# Designing a nanobody against a PilZ domain protein

The target is a PilZ domain-containing protein from Myxococcota: MADNRRTSTRHEVDIAARIKVGAEPEDCRIGNLSMGGAFMMMRRLPMGERVTVYFRLPTHDSEIEAVGTIRWSTDQGVGVQFDGLRARETWALGKYLESLPSAP

The starting nanobody, numbered sequentially rather than by an antibody scheme, is: QVQLQESGGGLVQAGGSLRLSCAASGTLSGLIYMGWYRQAPGKEREFVATIDSDGSIQYADSVKGRFTISRDNAKNTVYLQMNSLKPEDTAVYYCAVLLFIGFAKEYWGQGTQVTVSS

In silico complex, binder last:
């Protein structure tokens, strides 16, 4: 399940999200999204931290809950690598990303 | 397109030192973040050190005080000075570059083996 080439296709998006590092989720925006991860426009978080990202796709009503790990922590935000998604969430994300214009 | 060329890996005795280098070539634009990750056999790839576009540095707890990341902006090259090496530092070390041009683009090197014998 770790084909980096297939999961590295990133799409520029602007999706409201929440990210939970501890007890309370924080609001943020997803600026970049792929099947394997997201770049969250927000403050720095500790590298390697386990997080849960919550977001709704414009094309689906159900909220996606994605567990992941902080892989980049920068002054522009954090990169989250998803550990895995449930099958329904994987399908929904895939359909949404297919509907977007190709990344540059 | 960005291409990464890693060098400096090898076999070293515990307590020894190695210096890894990673030169980035191609079209580099926007904000440039560079880092090192490593993967030991049977384990997940883990963060080692990053240096952001303004020079801010982060280290994994397991390497603080022993490893030093630096970069040469003129050459678009990132270095990892690894001192006081331990057998548990044995891994393939990967260079990674993140370009931020309104959105993130991520590039990875092929990896260089570091083996620390006791």
């Amino acid at each position: 399940m770790a084909d980096n080439r297939r999961t590295s296709t990133r799409h520029e998006v602007d999706i409201a999200a929440r990210i939970k590092v501890g007890a309370e989720p924080e609001d943020c925006r997803i600026g970049n999204l792929s099947m394997g991860g997201a770049f969250m426009m927000m403050r720095r978080l500790p590298m390697g931290e386990r997080v849960t990202v919550y977001f709704r796709l414009p094309t689906h009503d159900s909220e996606i809950e994605a567990v992941g790990t902080i892989r980049w922590s920068t002054d522009q935000g954090v990169g989250v690598q998803f550990d895995g998604l449930r099958a329904r969430e994987t399908w929904a994300l895939g359909k949404y990303l297919e509907s977007l214009p190709s990344a540059p | 397109q960005v291409q990464l060329q890693e060098s400096g890996g090898g076999l070293v005795q515990a307590g020894g030192s190695l210096r890894l280098s990673c030169a980035a070539s191609g079209t580099l634009s926007g904000l440039i973040y560079m880092g090192w990750y490593r993967q030991a056999p049977g384990k997940e790839r883990e963060f080692v050190a990053t240096i952001d576009s303004d020079g801010s540095i982060q280290y994994a707890d397991s390497v603080k005080g022993r490893f030093t990341i630096s970069r040469d902006n003129a050459k678009n090259t990132v270095y990892l000075q690894m001192n006081s090496l331990k057998p548990e530092d044995t891994a393939v070390y990967y260079c990674a570059v993140l370009l931020f041009i309104g959105f993130a683009k991520e590039y990875w090197g092929q990896g260089t083996q570091v083996t620390v014998s006791s």

All structures here are computer models, and all effects on binding are predicted from them rather than measured.

## Trial 1: Y33M, F100W and F103H

Swapping Y33M in CDR1 along with F100W and F103H in CDR3 gives a far poorer predicted binder than the start. Originally, Y33 lies against target W72 and T74 and hydrogen-bonds to D75. F100 meets target F39, M41 and Q76, and F103 meets target E12 and P104. With all three rings changed, the binder cannot be placed reliably, and no single swap can be blamed.

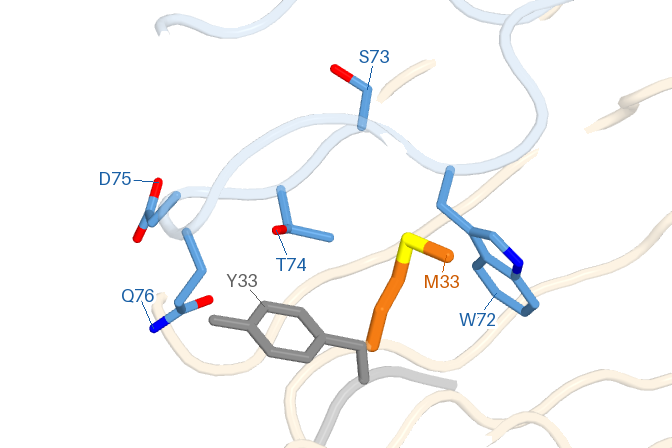
Y33M near target W72, T74 and D75, with the old side chain gray, the new one orange and target residues blue. In every panel, a dashed line is a polar contact in that particular model; only those that persist from model to model count as bonds in the text.

## Trial 2: F103K

F103K alone scores far below the start, which remains the working design. Lysine could in principle pair with target E12, but it removes the ring resting on E12 and P104. No dependable binding position emerges to show what it does instead.

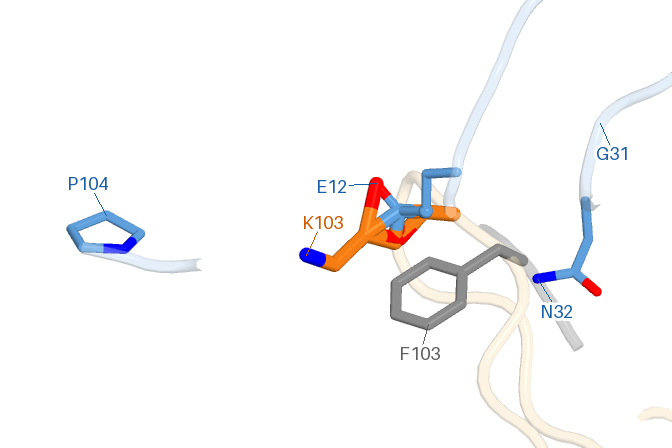
F103K beside target E12 and P104.

## Trial 3: I101G, F103K and A104L

The CDR3 swaps I101G, F103K and A104L are favored by the calculation, and all enter the working design. A104 reached only target F39, whereas L104 also reaches R10 and N32 and forms a backbone hydrogen bond to E12. K103 keeps contact with target E12, and binder E106 gains contact with target R10. Position 101 has no lasting contact before or after.

Since F103K alone was disfavored, its companions appear to compensate, perhaps through leucine's larger surface or glycine's flexibility.

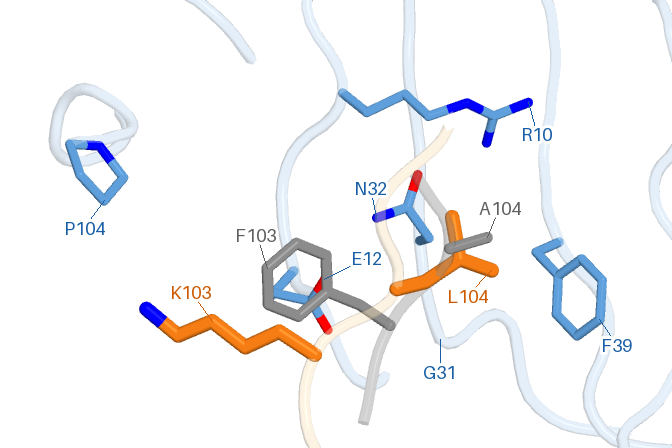
A104L and F103K with target R10, E12, N32 and F39.

## Trial 4: F100Y

Predicted affinity is much lower with F100Y, so the swap is dropped. It adds only a hydroxyl to the ring lying against target F39, M41 and Q76. A polar group may be awkward in that largely nonpolar spot, though the modelled complex is too uncertain to confirm this.

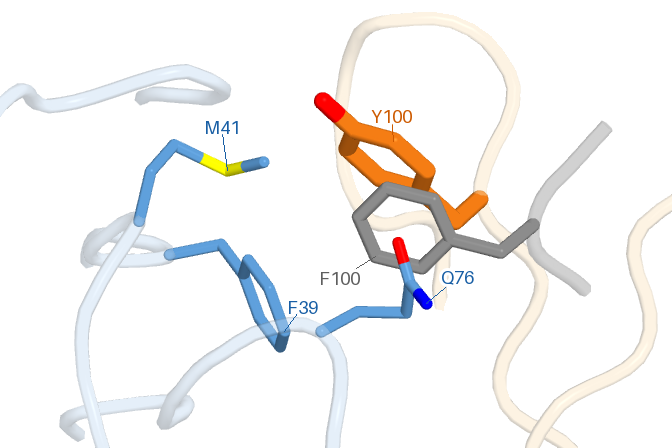
F100Y laid onto the earlier pose, near target F39, M41 and Q76.

## Trial 5: V97L, F100Y and E106Q

Combining V97L, F100Y and E106Q in CDR3 is also expected to hurt greatly. V97 only grazes target W72, but E106 hydrogen-bonds to it and forms a salt bridge with target R10, which neutral glutamine cannot keep. The variant has no trustworthy placement, and F100Y already causes a large drop alone, so the other swaps cannot be judged.

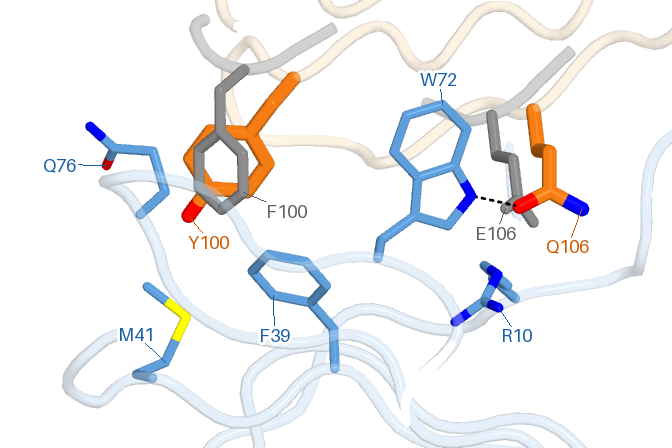
E106Q and F100Y with target R10, F39, M41 and W72.

## Trial 6: S53Y, L98F and E106Y

The calculation strongly disfavors S53Y, L98F and E106Y together. In the working design, S53 in CDR2 brushes target D75, and L98 in CDR3 sits against target F39 and W72. Three new rings may crowd the interface, and Y106 lacks the charge that paired with target R10. Both ideas are tentative, since the new contacts are unresolved.

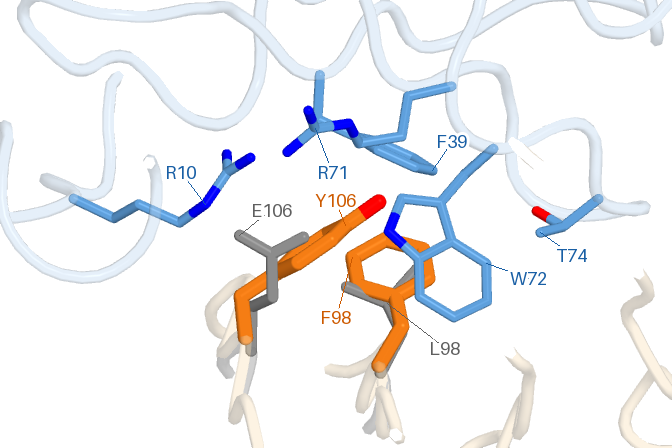
E106Y and L98F laid onto the earlier pose, near target R10, F39 and W72.

## Trial 7: D52V

D52V in CDR2 makes a poorer predicted binder. It trades a salt bridge with target R44 for nonpolar contact with M47 and W72, and the nanobody shifts. Binder D54 takes over the bridge, and binder I32 and F47 gain contacts. However, L31 leaves target Q76, and Y33 loses target T74 and D75. The gains apparently fail to repay these losses in CDR1.

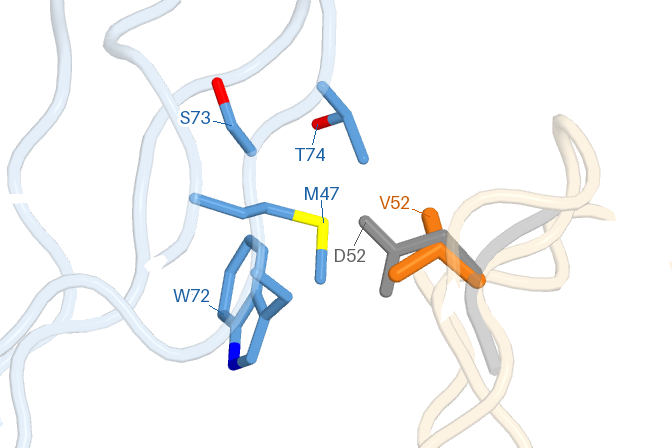
D52V near target M47 and W72, with the old binder laid onto the new pose.

## Trial 8: Q58Y

Another CDR2 swap, Q58Y, scores below the working design. Glutamine hydrogen-bonds to the backbone of target S73, while tyrosine bonds to target R44 instead. Hydrogen bonds are not interchangeable, and the slimmer, flexible amide may be better suited to reaching the target's backbone.

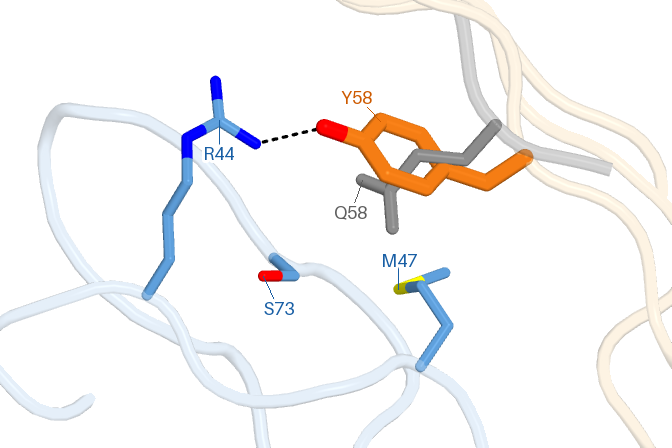
Q58Y with target R44, M47 and S73.

## Trial 9: D52E, L98R and F100N

With D52E, L98R and F100N, predicted affinity is far lower. The first swap lengthens the side chain that pairs with target R44. The others put a charge and a polar amide where nonpolar groups met target F39, M41 and W72. Burying such groups is usually costly, but there is no reliable structure in which to check this.

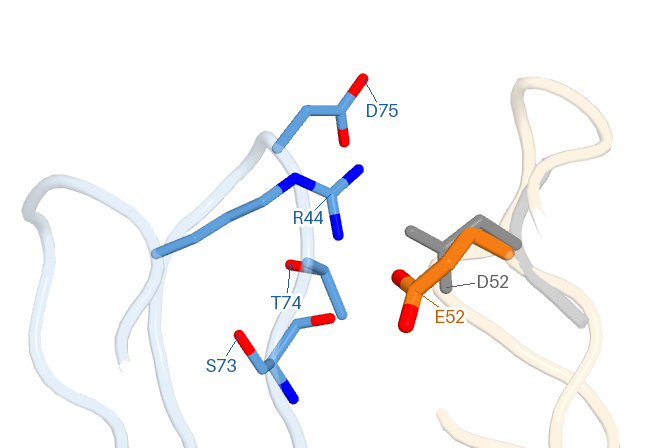
D52E laid onto the earlier pose, near target R44 and D75.

## Trial 10: F100E

F100E on its own is strongly disfavored. A carboxylate replaces the ring beside target F39, M41 and Q76, and the binder finds no convincing position. Lost ring surface and the cost of stripping water from a charge are both plausible causes.

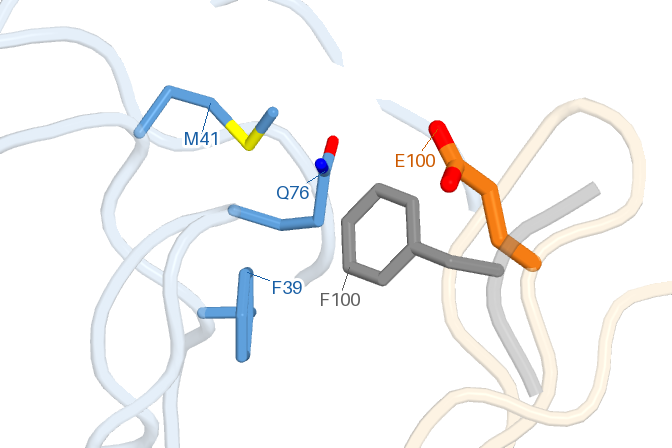
F100E laid onto the earlier pose, beside target F39, M41 and Q76.

## Trial 11: L31K, S56I and F100Y

L31K, S56I and F100Y yield a better predicted binder, which becomes the working design. In CDR1, position 31 exchanges contact with target Q76 for a salt bridge to D75. In CDR2, I56 lightly touches target R44, where serine had no stable partner. Y100 keeps target Q76 but leaves F39 and M41.

The gain comes even though binder D52 and D54 now lie near the similarly charged target D75. F100Y alone was strongly disfavored, so its effect seems to depend on its companions, possibly on the new salt bridge.

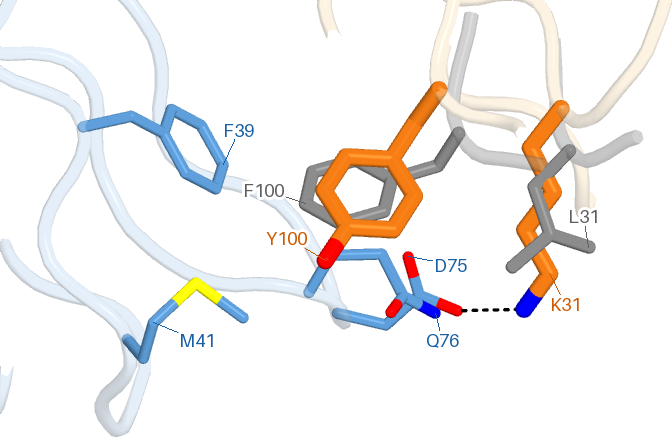
F100Y and L31K with target F39, M41, D75 and Q76.

## Trial 12: D54N, L98V and L104M

The variant with D54N, L98V and L104M scores far below the new working design. The swapped residues' contacts do not explain this: N54 in CDR2 replaces repulsion from target D75 with a hydrogen bond, and V98 and M104 keep their predecessors' partners. The cost may lie elsewhere. Although binder Y100 gains target T74 and D75, binder Y33 and Q58 lose their hydrogen bonds, and binder A96 parts from target W72.

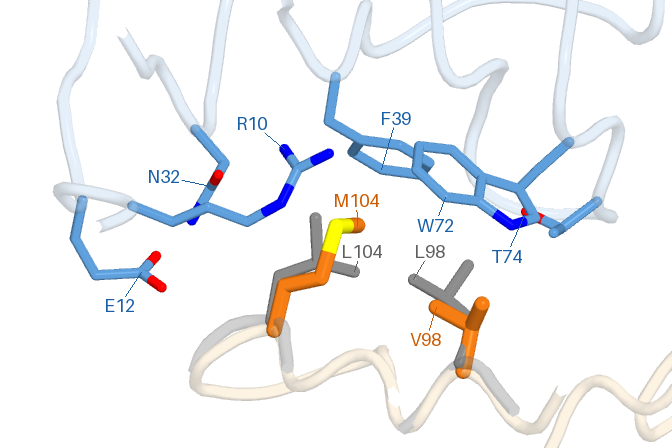
L104M and L98V with target R10, N32, F39 and W72.

## Trial 13: Y33N, S53N and L104F

Together, Y33N, S53N and L104F are expected to hurt. N33 keeps target W72 and bonds to the S73 backbone, but gives up T74 and D75. F104 loses target R10, and N53 makes no lasting contact. Elsewhere, binder D54 gains a bridge to target R44, and Q58 moves its bond from target S73 to M47. Reduced packing at positions 33 and 104 may outweigh the gains.

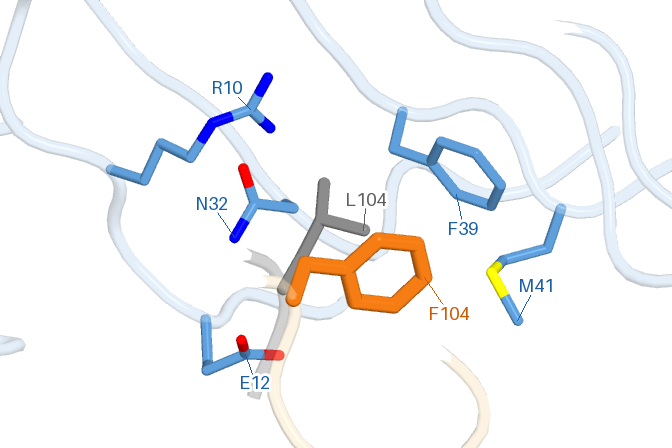
L104F with target R10, E12, N32 and F39.

## Trial 14: Y33F

Predicted affinity is higher with Y33F, and the swap joins the working design. Without its hydroxyl, the ring loses the bond to target D75 but adds M47 and S73 to its contacts with W72 and T74. Binder D54 and I56 engage target R44, and framework F47 reaches target G48.

Meanwhile, binder K103 and L104 let go of target E12, and Q58 bonds to the backbone of target M47 instead of S73. Broader packing and the added D54 salt bridge seem to be worth more than what is lost.

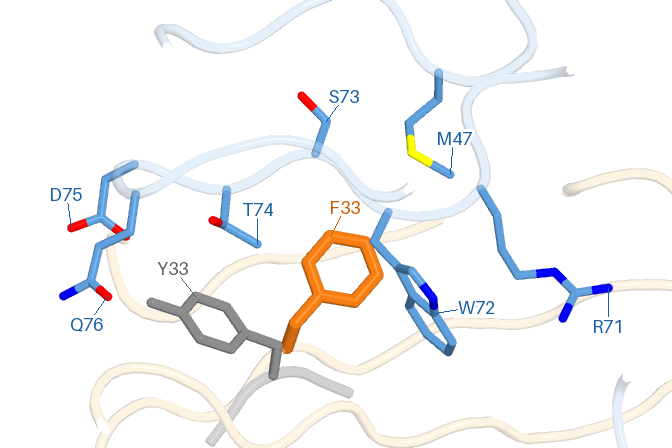
Y33F with target M47, W72, S73, T74 and D75.

## Trial 15: F33S, G101S and E106Y

A much poorer predicted binder results from F33S, G101S and E106Y. Serine is too small to cover the surface under F33, and Y106 cannot form the bridge to target R10. G101, whose backbone now bonds to target Q76, becomes less flexible as serine. Any of these could matter, as the variant's placement is uncertain.

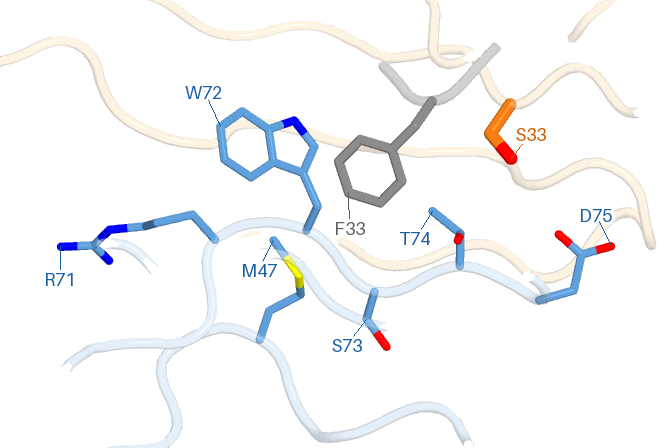
F33S near target M47, W72, S73 and T74.

## Trial 16: I56D, Q58Y and L104V

I56D, Q58Y and L104V are heavily disfavored by the calculation and are not kept. D56 gains a salt bridge to target R44, but Y58 loses the bond to the backbone of target M47, and the shorter V104 misses target R10. Binder F33, Y37 and Y100 also lose interactions. Another acid near target R44 apparently cannot offset these losses.

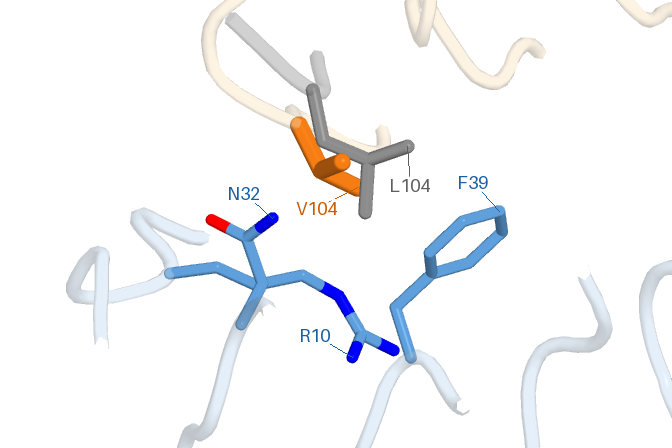
L104V with target R10, N32 and F39.

## What this target wants from a binder

The best design comes from trial 14, carries L31K, Y33F, S56I, F100Y, I101G, F103K and A104L, and scores far above the start: QVQLQESGGGLVQAGGSLRLSCAASGTLSGKIFMGWYRQAPGKEREFVATIDSDGIIQYADSVKGRFTISRDNAKNTVYLQMNSLKPEDTAVYYCAVLLYGGKLKEYWGQGTQVTVSS

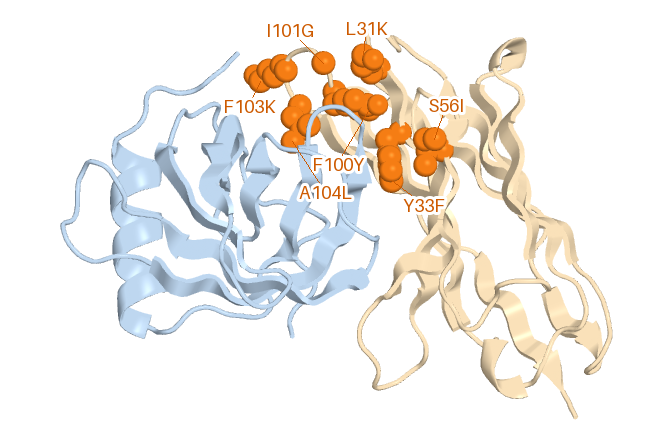
The final complex, with the target pale blue, the binder pale orange and side chains that differ from the start as orange spheres.

In this interface, modelled with moderate confidence, the predictions favor aromatic and nonpolar cover around target W72, supplied by binder F33, Y37, A96, L98 and W108. Phenylalanine at 33 is the only gain isolated by a single swap. Leucine at 104 spans target R10, N32 and F39, though it was compared with alternatives only in combinations.

Around this core, the predictions favor complementary charges: K31 for target D75, D52 and D54 for target R44, and E106 for target R10. They also favor glutamine at 58, reaching the target's backbone, and a ring at 100, with tyrosine favored only alongside K31 and I56.

The single swaps argue against valine at 52, tyrosine at 58 and glutamate at 100. Less directly, the combinations argue against small polar residues at 33, replacing L98 or removing the charge at 106. Such cautions depend on context, since F103K and F100Y are each disfavored alone, yet both belong to the best predicted binder.